# Designing a minibinder for bacterial orotate phosphoribosyltransferase

The target is a bacterial orotate phosphoribosyltransferase: MPRLAQNEDGEDKHPDKGRRKVHRQKPDKGLTPVGQYARNGLLSLLVEKSFMFSETPTFKLASGKMSSYYVNCKKTAYDAEGINLIGSVVFDAVKKYSPTAVGGLTLGADPIAIAVAGESFRRGSPIKAFVVRKVTKEHGTKSPVEGDVSAGDAVVILEDVITTGDSALTAIKSARDFGLKVLAVVALVDRQEGGRERLLAEVPAVEAIFTKDELLAHLRSQN

The starting binder is: DELEREAIEAGRRAARTGSEEDLKRFEDKIWELIETEGGRERLSARLGFILADLYLEAERKRR

Predicted starting complex, target first:
Amino acid sequence: MPRLAQNEDGEDKHPDKGRRKVHRQKPDKGLTPVGQYARNGLLSLLVEKSFMFSETPTFKLASGKMSSYYVNCKKTAYDAEGINLIGSVVFDAVKKYSPTAVGGLTLGADPIAIAVAGESFRRGSPIKAFVVRKVTKEHGTKSPVEGDVSAGDAVVILEDVITTGDSALTAIKSARDFGLKVLAVVALVDRQEGGRERLLAEVPAVEAIFTKDELLAHLRSQN
Amino acid sequence: DELEREAIEAGRRAARTGSEEDLKRFEDKIWELIETEGGRERLSARLGFILADLYLEAERKRR
């Protein structure tokens, strides 16, 4: 058997002198290194599975509007690797608000809320999940809010993608009508089309794990 | 690869001992791994899951 391992590196990058960048770039107040590793993995997977860009606006959105950007987070959220990363990353993002539950408008928020709930149990800091349905049950006057939540609970509203903000606004209204206290909106992706600003008029915090510009920058760094 | 193996081993040590020193060494190895892997096309979620489990175990042991 030849020895395989020898060559990987005849290349000596001696400018390094043993200095490591890790010490100079540790975050002061944020993600643990494990959290940062998960965020980097989710970025790569979202760009691979859920994001496309065209210089010519060729993607037709549900509104009928043409866009240079295609974002479909469900392609990542319904992947086994993707949903594990989403649960980890979004749990880290919502934990600072100390919510008792997370949820949002079906169907974009559903897998994210469930993933966060599962991760929260593994972390020993349980957070429940709920969903806001688009349609009330036909033979009931029941709220469109489903899940193990009660009036007075403090929650974070989840989204997969913020565009105009309409889906999150619907979820916020339904949650408040049910008696929930909405602490924040947290989304996987902000398309940077004004939805974040609209939501900030209604809730004290709005965060996105990634922006469209971050996804684009990562896509371009791979070329 | 060697950095991945080193990060896992540092994590296993931190999980066994629960000491702040071992946890810091584990964290430093993960940061080194992040810095080295920043140019790769796709990061391994399986490795991330392993590291997260070890980190959580180390934190529980600290208490």

All structures and binding effects here are predicted by computation, not measured in a laboratory.

## The loop between the second and third helices

How does Leu43→Tyr/Lys61→Ala alter the way the binder recognises the target? Predicted recognition improves. Leu43, in the binder's loop, rests on target Asn40 and Gly41. As the binder shifts, the larger tyrosine keeps Gly41 and trades Asn40 for Tyr37 and Leu85, surfaces that suit an aromatic ring. Position 61 makes no lasting contact either way, so the tyrosine is the likelier cause, though it is not isolated. This mutant becomes the running best.

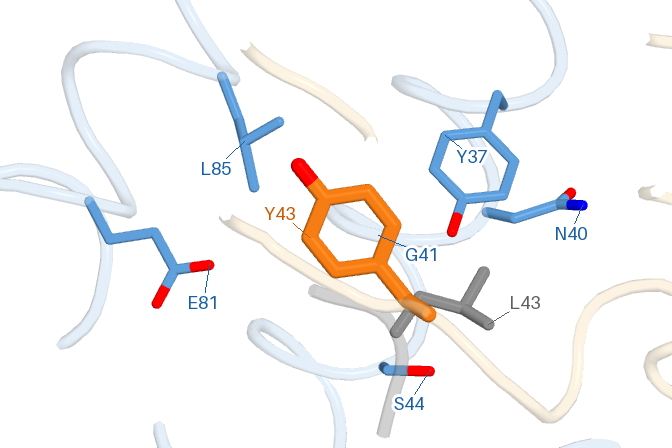
Leu43→Tyr near target Tyr37, Asn40, Gly41 and Leu85, with the old side chain gray, the new one orange and target residues blue. Each close-up shows one of several predicted models, with close polar atoms joined by dashes; the discussion ignores those that don't recur across predictions.

Is the interaction likely to be reinforced by Tyr43→Leu/Phe49→Ile? No, it is likely undermined. The binder moves, and leucine touches target Tyr37 and Asn40 but gives up Gly41 and Leu85. In the third helix, Ile49 meets target Asn84 as phenylalanine does. The lost ring contacts may matter, but neither replacement is kept or judged alone.

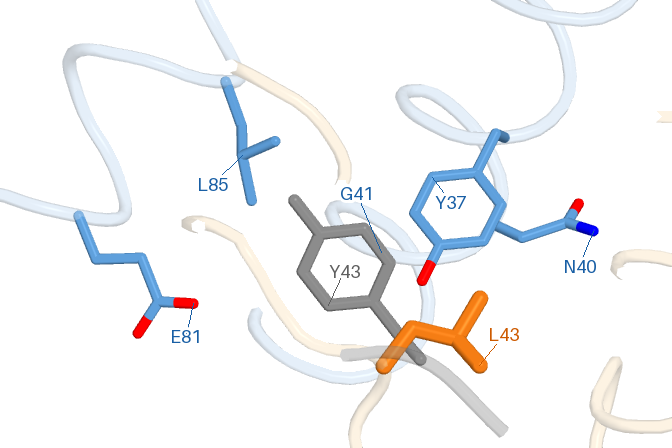
Tyr43→Leu beside target Tyr37, Asn40, Gly41 and Leu85.

Will the target be bound less tightly after Glu41→Gly/Tyr43→Leu? No, about equally tightly, by prediction. Leucine again settles on target Tyr37 and Asn40 in a shifted pose, while glycine removes the loop's contact with target His218. Losing the tyrosine therefore need not be costly, and the contacts do not explain why this pair fares differently from the previous one. The running best stays.

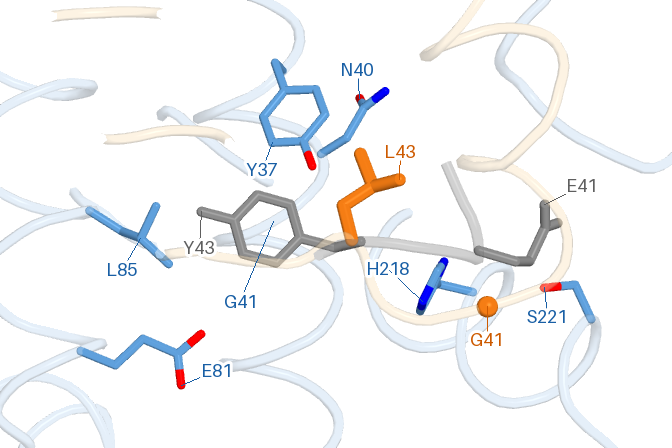
Glu41→Gly/Tyr43→Leu with target Tyr37, Gly41, Leu85 and His218.

## The second helix and the loop's surroundings

What does Ile30→Leu/Ile34→Thr do to recognition? It worsens sharply in the prediction. Both isoleucines, on the binder's second helix, lie against target Pro33, and Ile34 also covers Gln36 and Tyr37. The mutant has no reliable placement on the target and is dropped. Leucine branches differently and threonine is smaller and polar, so either could spoil a close hydrophobic fit.

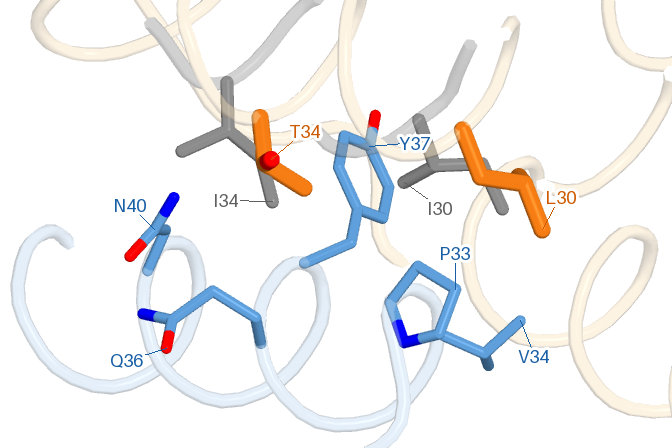
Ile30→Leu/Ile34→Thr around target Pro33, Gln36 and Tyr37.

Is Tyr43→Ala/Leu47→Ile likely to strengthen the interaction? No, it likely weakens it. Alanine cannot span target Tyr37, Gly41 and Leu85; in a shifted pose it touches Asn40 and makes a backbone hydrogen bond to target Ser44. Ile47, on the third helix, sits against Tyr37, which Leu47 only grazes. These gains apparently do not make up for the losses, and the running best stands.

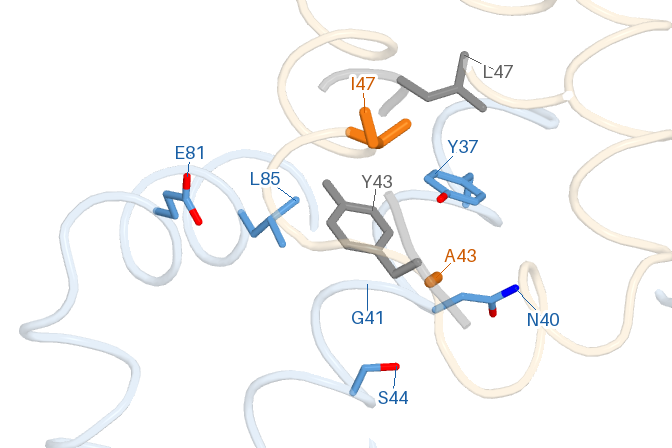
Tyr43→Ala/Leu47→Ile among target Tyr37, Asn40, Ser44 and Leu85.

Will binding be looser after Ile30→Arg/Ala45→Asn? Yes, it is predicted to be far looser. Binder Ile30 leans on target Pro33, and Ala45, early in the third helix, on target Glu81. The mutant's position is too uncertain to read new contacts from. A charged arginine seems a poor partner for proline's nonpolar ring, though asparagine may also crowd its site. Both are discarded.

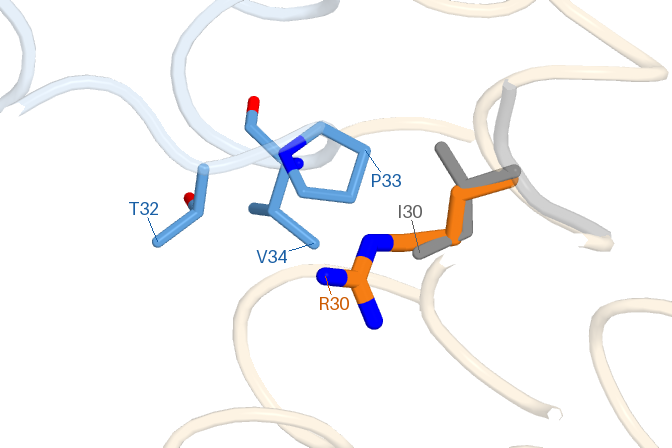
Ile30→Arg, laid onto the earlier design's pose, near target Thr32, Pro33 and Val34.

How does recognition respond to Ile34→His/Arg40→Asn? The modelled recognition becomes much worse. No dependable complex emerges, and the mutant is set aside. Binder Arg40, in the loop, has no persistent contact to lose, so suspicion falls on position 34. A flat, polar histidine may fit badly where isoleucine nestles among target Pro33, Gln36 and Tyr37.

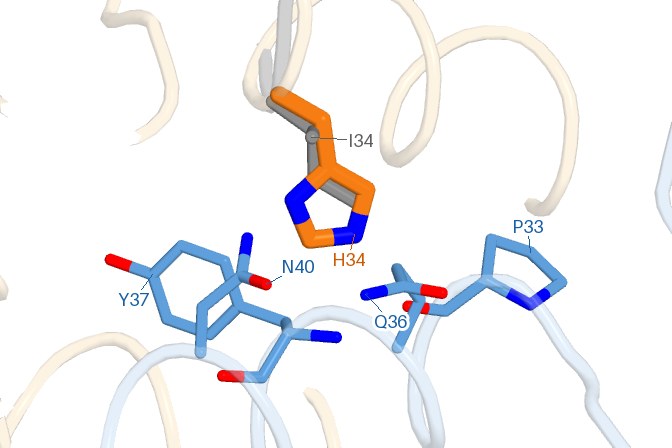
Ile34→His, laid onto the earlier design's pose, with target Pro33, Gln36 and Tyr37.

## Where the two helices meet the target

Is the interaction likely to be reinforced by Gly48→His/Phe49→Ile? Yes, likely reinforced. Binder Gly48, lacking a side chain, only brushes target Tyr37. With the pose adjusted, histidine lies against Tyr37 and Ala38, while position 49 lets go of target Asn84. Filling the space beside Tyr37 plausibly helps, as may removing a flexible glycine from a helix, although Ile49 could contribute. Both replacements join the running best.

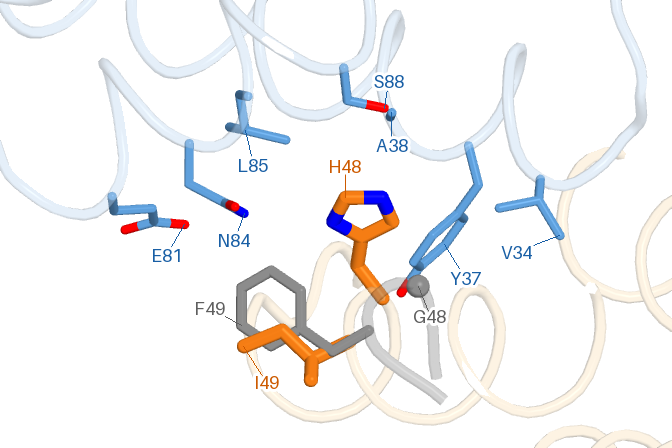
Gly48→His/Phe49→Ile beside target Tyr37, Ala38 and Asn84.

Will the target be held less tightly after Glu27→Arg/Ala45→Leu? Yes, much less tightly, according to the model. Binder position 27, on the second helix, still touches target Pro33, and position 45 still touches target Glu81. Elsewhere, binder Tyr55 gains Pro33, while binder Arg60 loses its hydrogen bond to the backbone of target Arg122. These changes hardly explain so large a drop. The reversed charge near target Arg24 or leucine's bulk might, and neither replacement is kept.

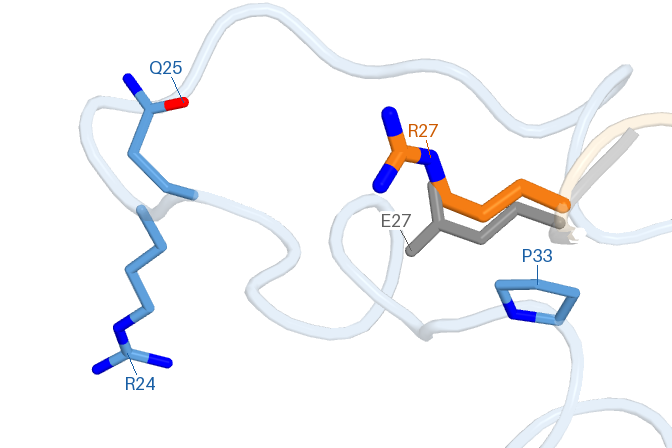
Glu27→Arg near target Arg24, Gln25 and Pro33.

How does Glu27→Arg/Leu47→Tyr affect recognition? It is predicted to deteriorate severely. Binder Glu27 and Leu47 contact target Pro33 and Tyr37 respectively, but the mutant finds no convincing pose and is dropped. Arg27 recurs in a large loss, consistent with an unwelcome positive charge, yet a bulky, rigid tyrosine could equally crowd Tyr37.

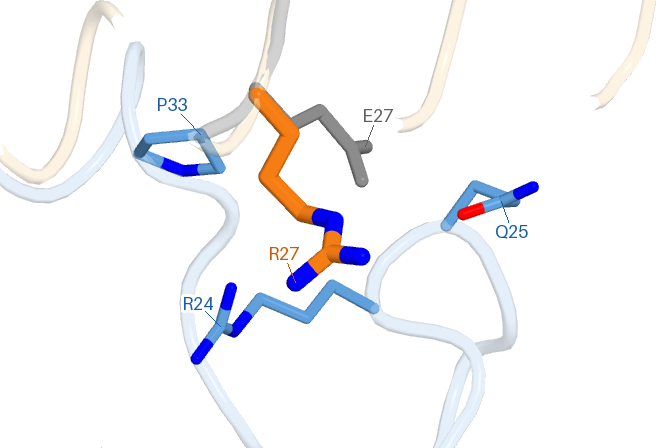
Glu27→Arg, laid onto the earlier design's pose, beside target Arg24, Gln25 and Pro33.

Is Ile34→Tyr/Leu47→Phe likely to bolster the interaction? No, it is likely undermined badly. Both original binder side chains meet target Tyr37, and Ile34 also meets Pro33 and Gln36. With two rings in their place, the binder cannot be positioned with confidence. Hydrophobic character alone seems insufficient here, and shape probably matters too. The running best is unchanged.

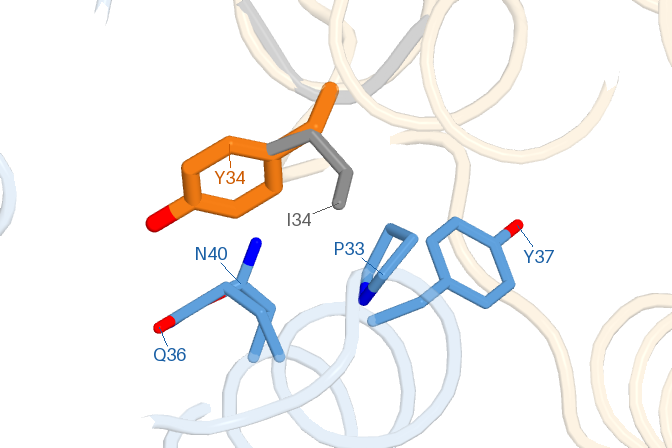
Ile34→Tyr, laid onto the earlier design's pose, against target Pro33, Gln36 and Tyr37.

## The loop and its flanking helices

Will the grip on the target loosen after Arg40→Ser/Tyr43→Gln? Yes, the computed grip is weaker. Binder position 40 only skims target Ser44 either way, but glutamine abandons the tyrosine's contacts with target Tyr37, Gly41 and Leu85. The binder shifts, and its own Ser44 loses a backbone hydrogen bond to Tyr37. Binder Leu33 and Leu51 gain Tyr37, and Glu35 forms a salt bridge with target Arg24, but these apparently cannot offset the loop's weaker hold. The mutant is not kept.

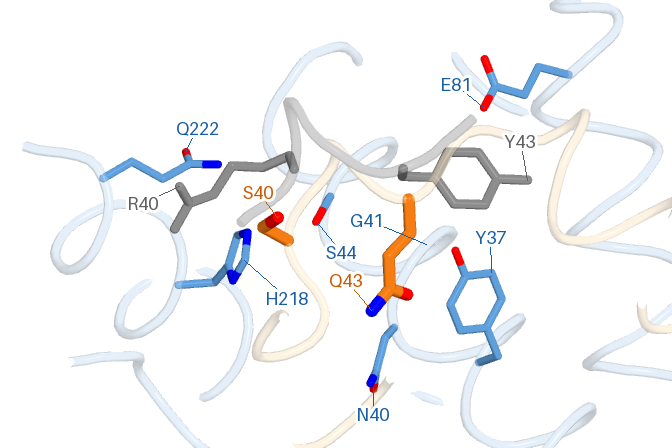
Arg40→Ser/Tyr43→Gln with target Tyr37, Gly41 and Ser44.

How does Gly39→Ser/His48→Arg change recognition? It improves in the prediction. In a shifted pose, binder Arg48 retains histidine's contacts with target Tyr37 and Ala38, extends to Leu85 and hydrogen-bonds to Asn84. Arginine seems well suited here, with a long stem for packing and a polar tip for bonding. Loop position 39 stays clear of the target, though serine could affect the loop's shape. Both are carried forward.

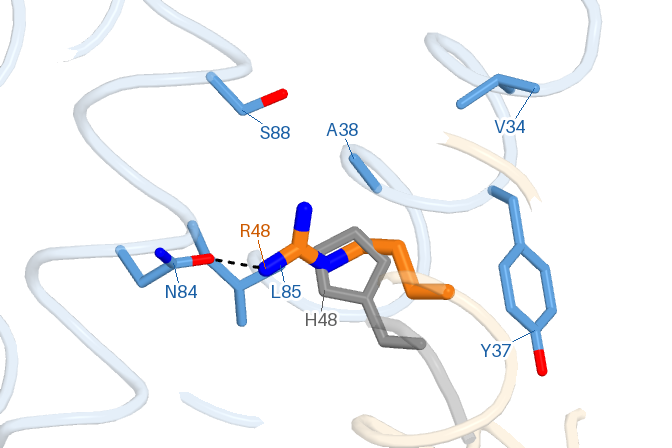
His48→Arg among target Tyr37, Ala38, Asn84 and Leu85.

Is the interaction likely to be reinforced by Glu35→Asp/Tyr43→Asn? Yes, it likely is. Position 35, on the second helix, merely trades a glancing contact with target Gln25 for one with Arg24. Asn43 gives up target Gly41 and Leu85, but stays against Tyr37 and hydrogen-bonds to its backbone.

As the binder resettles, its Arg42 gains a salt bridge to target Glu48, its Arg48 swaps the Asn84 bond for a salt bridge to target Glu81, and its Leu51 reaches Tyr37. Binder Ser44 loses its backbone bond to Tyr37. Asparagine may have just the reach for a bond that the longer glutamine does not make, although the gain belongs to the pair. This mutant becomes the running best.

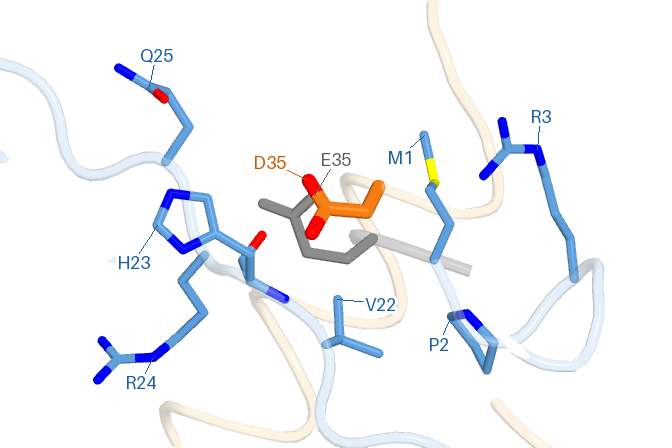
Glu35→Asp near target Arg24 and Gln25.

Will the target be bound less tightly after Asp35→Lys/Ala52→Leu? Yes, far less tightly, by prediction. Lys35 loses the faint contact with target Arg24, which might repel it. On the third helix, Leu52 presses on target Val34, which alanine scarcely reaches. The binder moves: its Leu56 slides from target Arg122 to Arg123, its Arg60 loses the bond to Arg122, and its Arg42 parts from target Glu48. Leucine may be wedging the helix away. Neither replacement is kept.

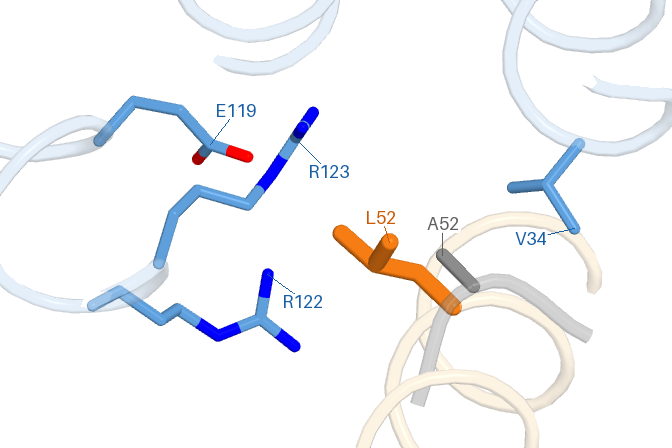
Ala52→Leu with target Val34, Arg122 and Arg123.

## What the target asks of a binder

The best design overall carries Glu35→Asp/Gly39→Ser/Leu43→Asn/Gly48→Arg/Phe49→Ile/Lys61→Ala. It is predicted to bind far better than the starting design, with a confidently modelled interface.

Its sequence is: DELEREAIEAGRRAARTGSEEDLKRFEDKIWELIDTEGSRERNSARLRIILADLYLEAERARR

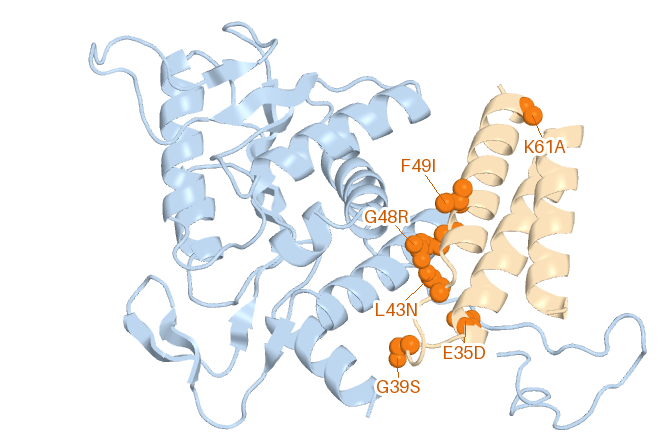
The final complex, with the target pale blue, the binder pale orange and side chains that differ from the start as orange spheres.

The predictions favor a close, largely aliphatic fit around target Pro33 and Tyr37. Binder Ile30, Trp31 and Ile34 cover Pro33, while Leu33, Ile34, Leu47 and Leu51 surround Tyr37, to which binder Glu37 adds a hydrogen bond. At binder position 43 they favor asparagine bonding to Tyr37's backbone, with tyrosine a packing alternative, over alanine or glutamine. At position 48 they favor the long reach of arginine.

Around this core, the favored design matches charges. Binder Arg42 pairs with target Glu48 and Glu81, Arg48 with Glu81, and Asp53 with target Arg122. Binder Leu56 and Arg60 also hold Arg122, while Tyr55 rests on target Thr32 and Val34.

The predictions disfavor replacing binder Ile30 or Ile34, placing positive charges at 27 or 35, enlarging the alanines at 45 or 52, and putting aromatic rings at 47. Because every replacement comes paired with another, these are cautions drawn from combinations, and no single residue is shown to be responsible.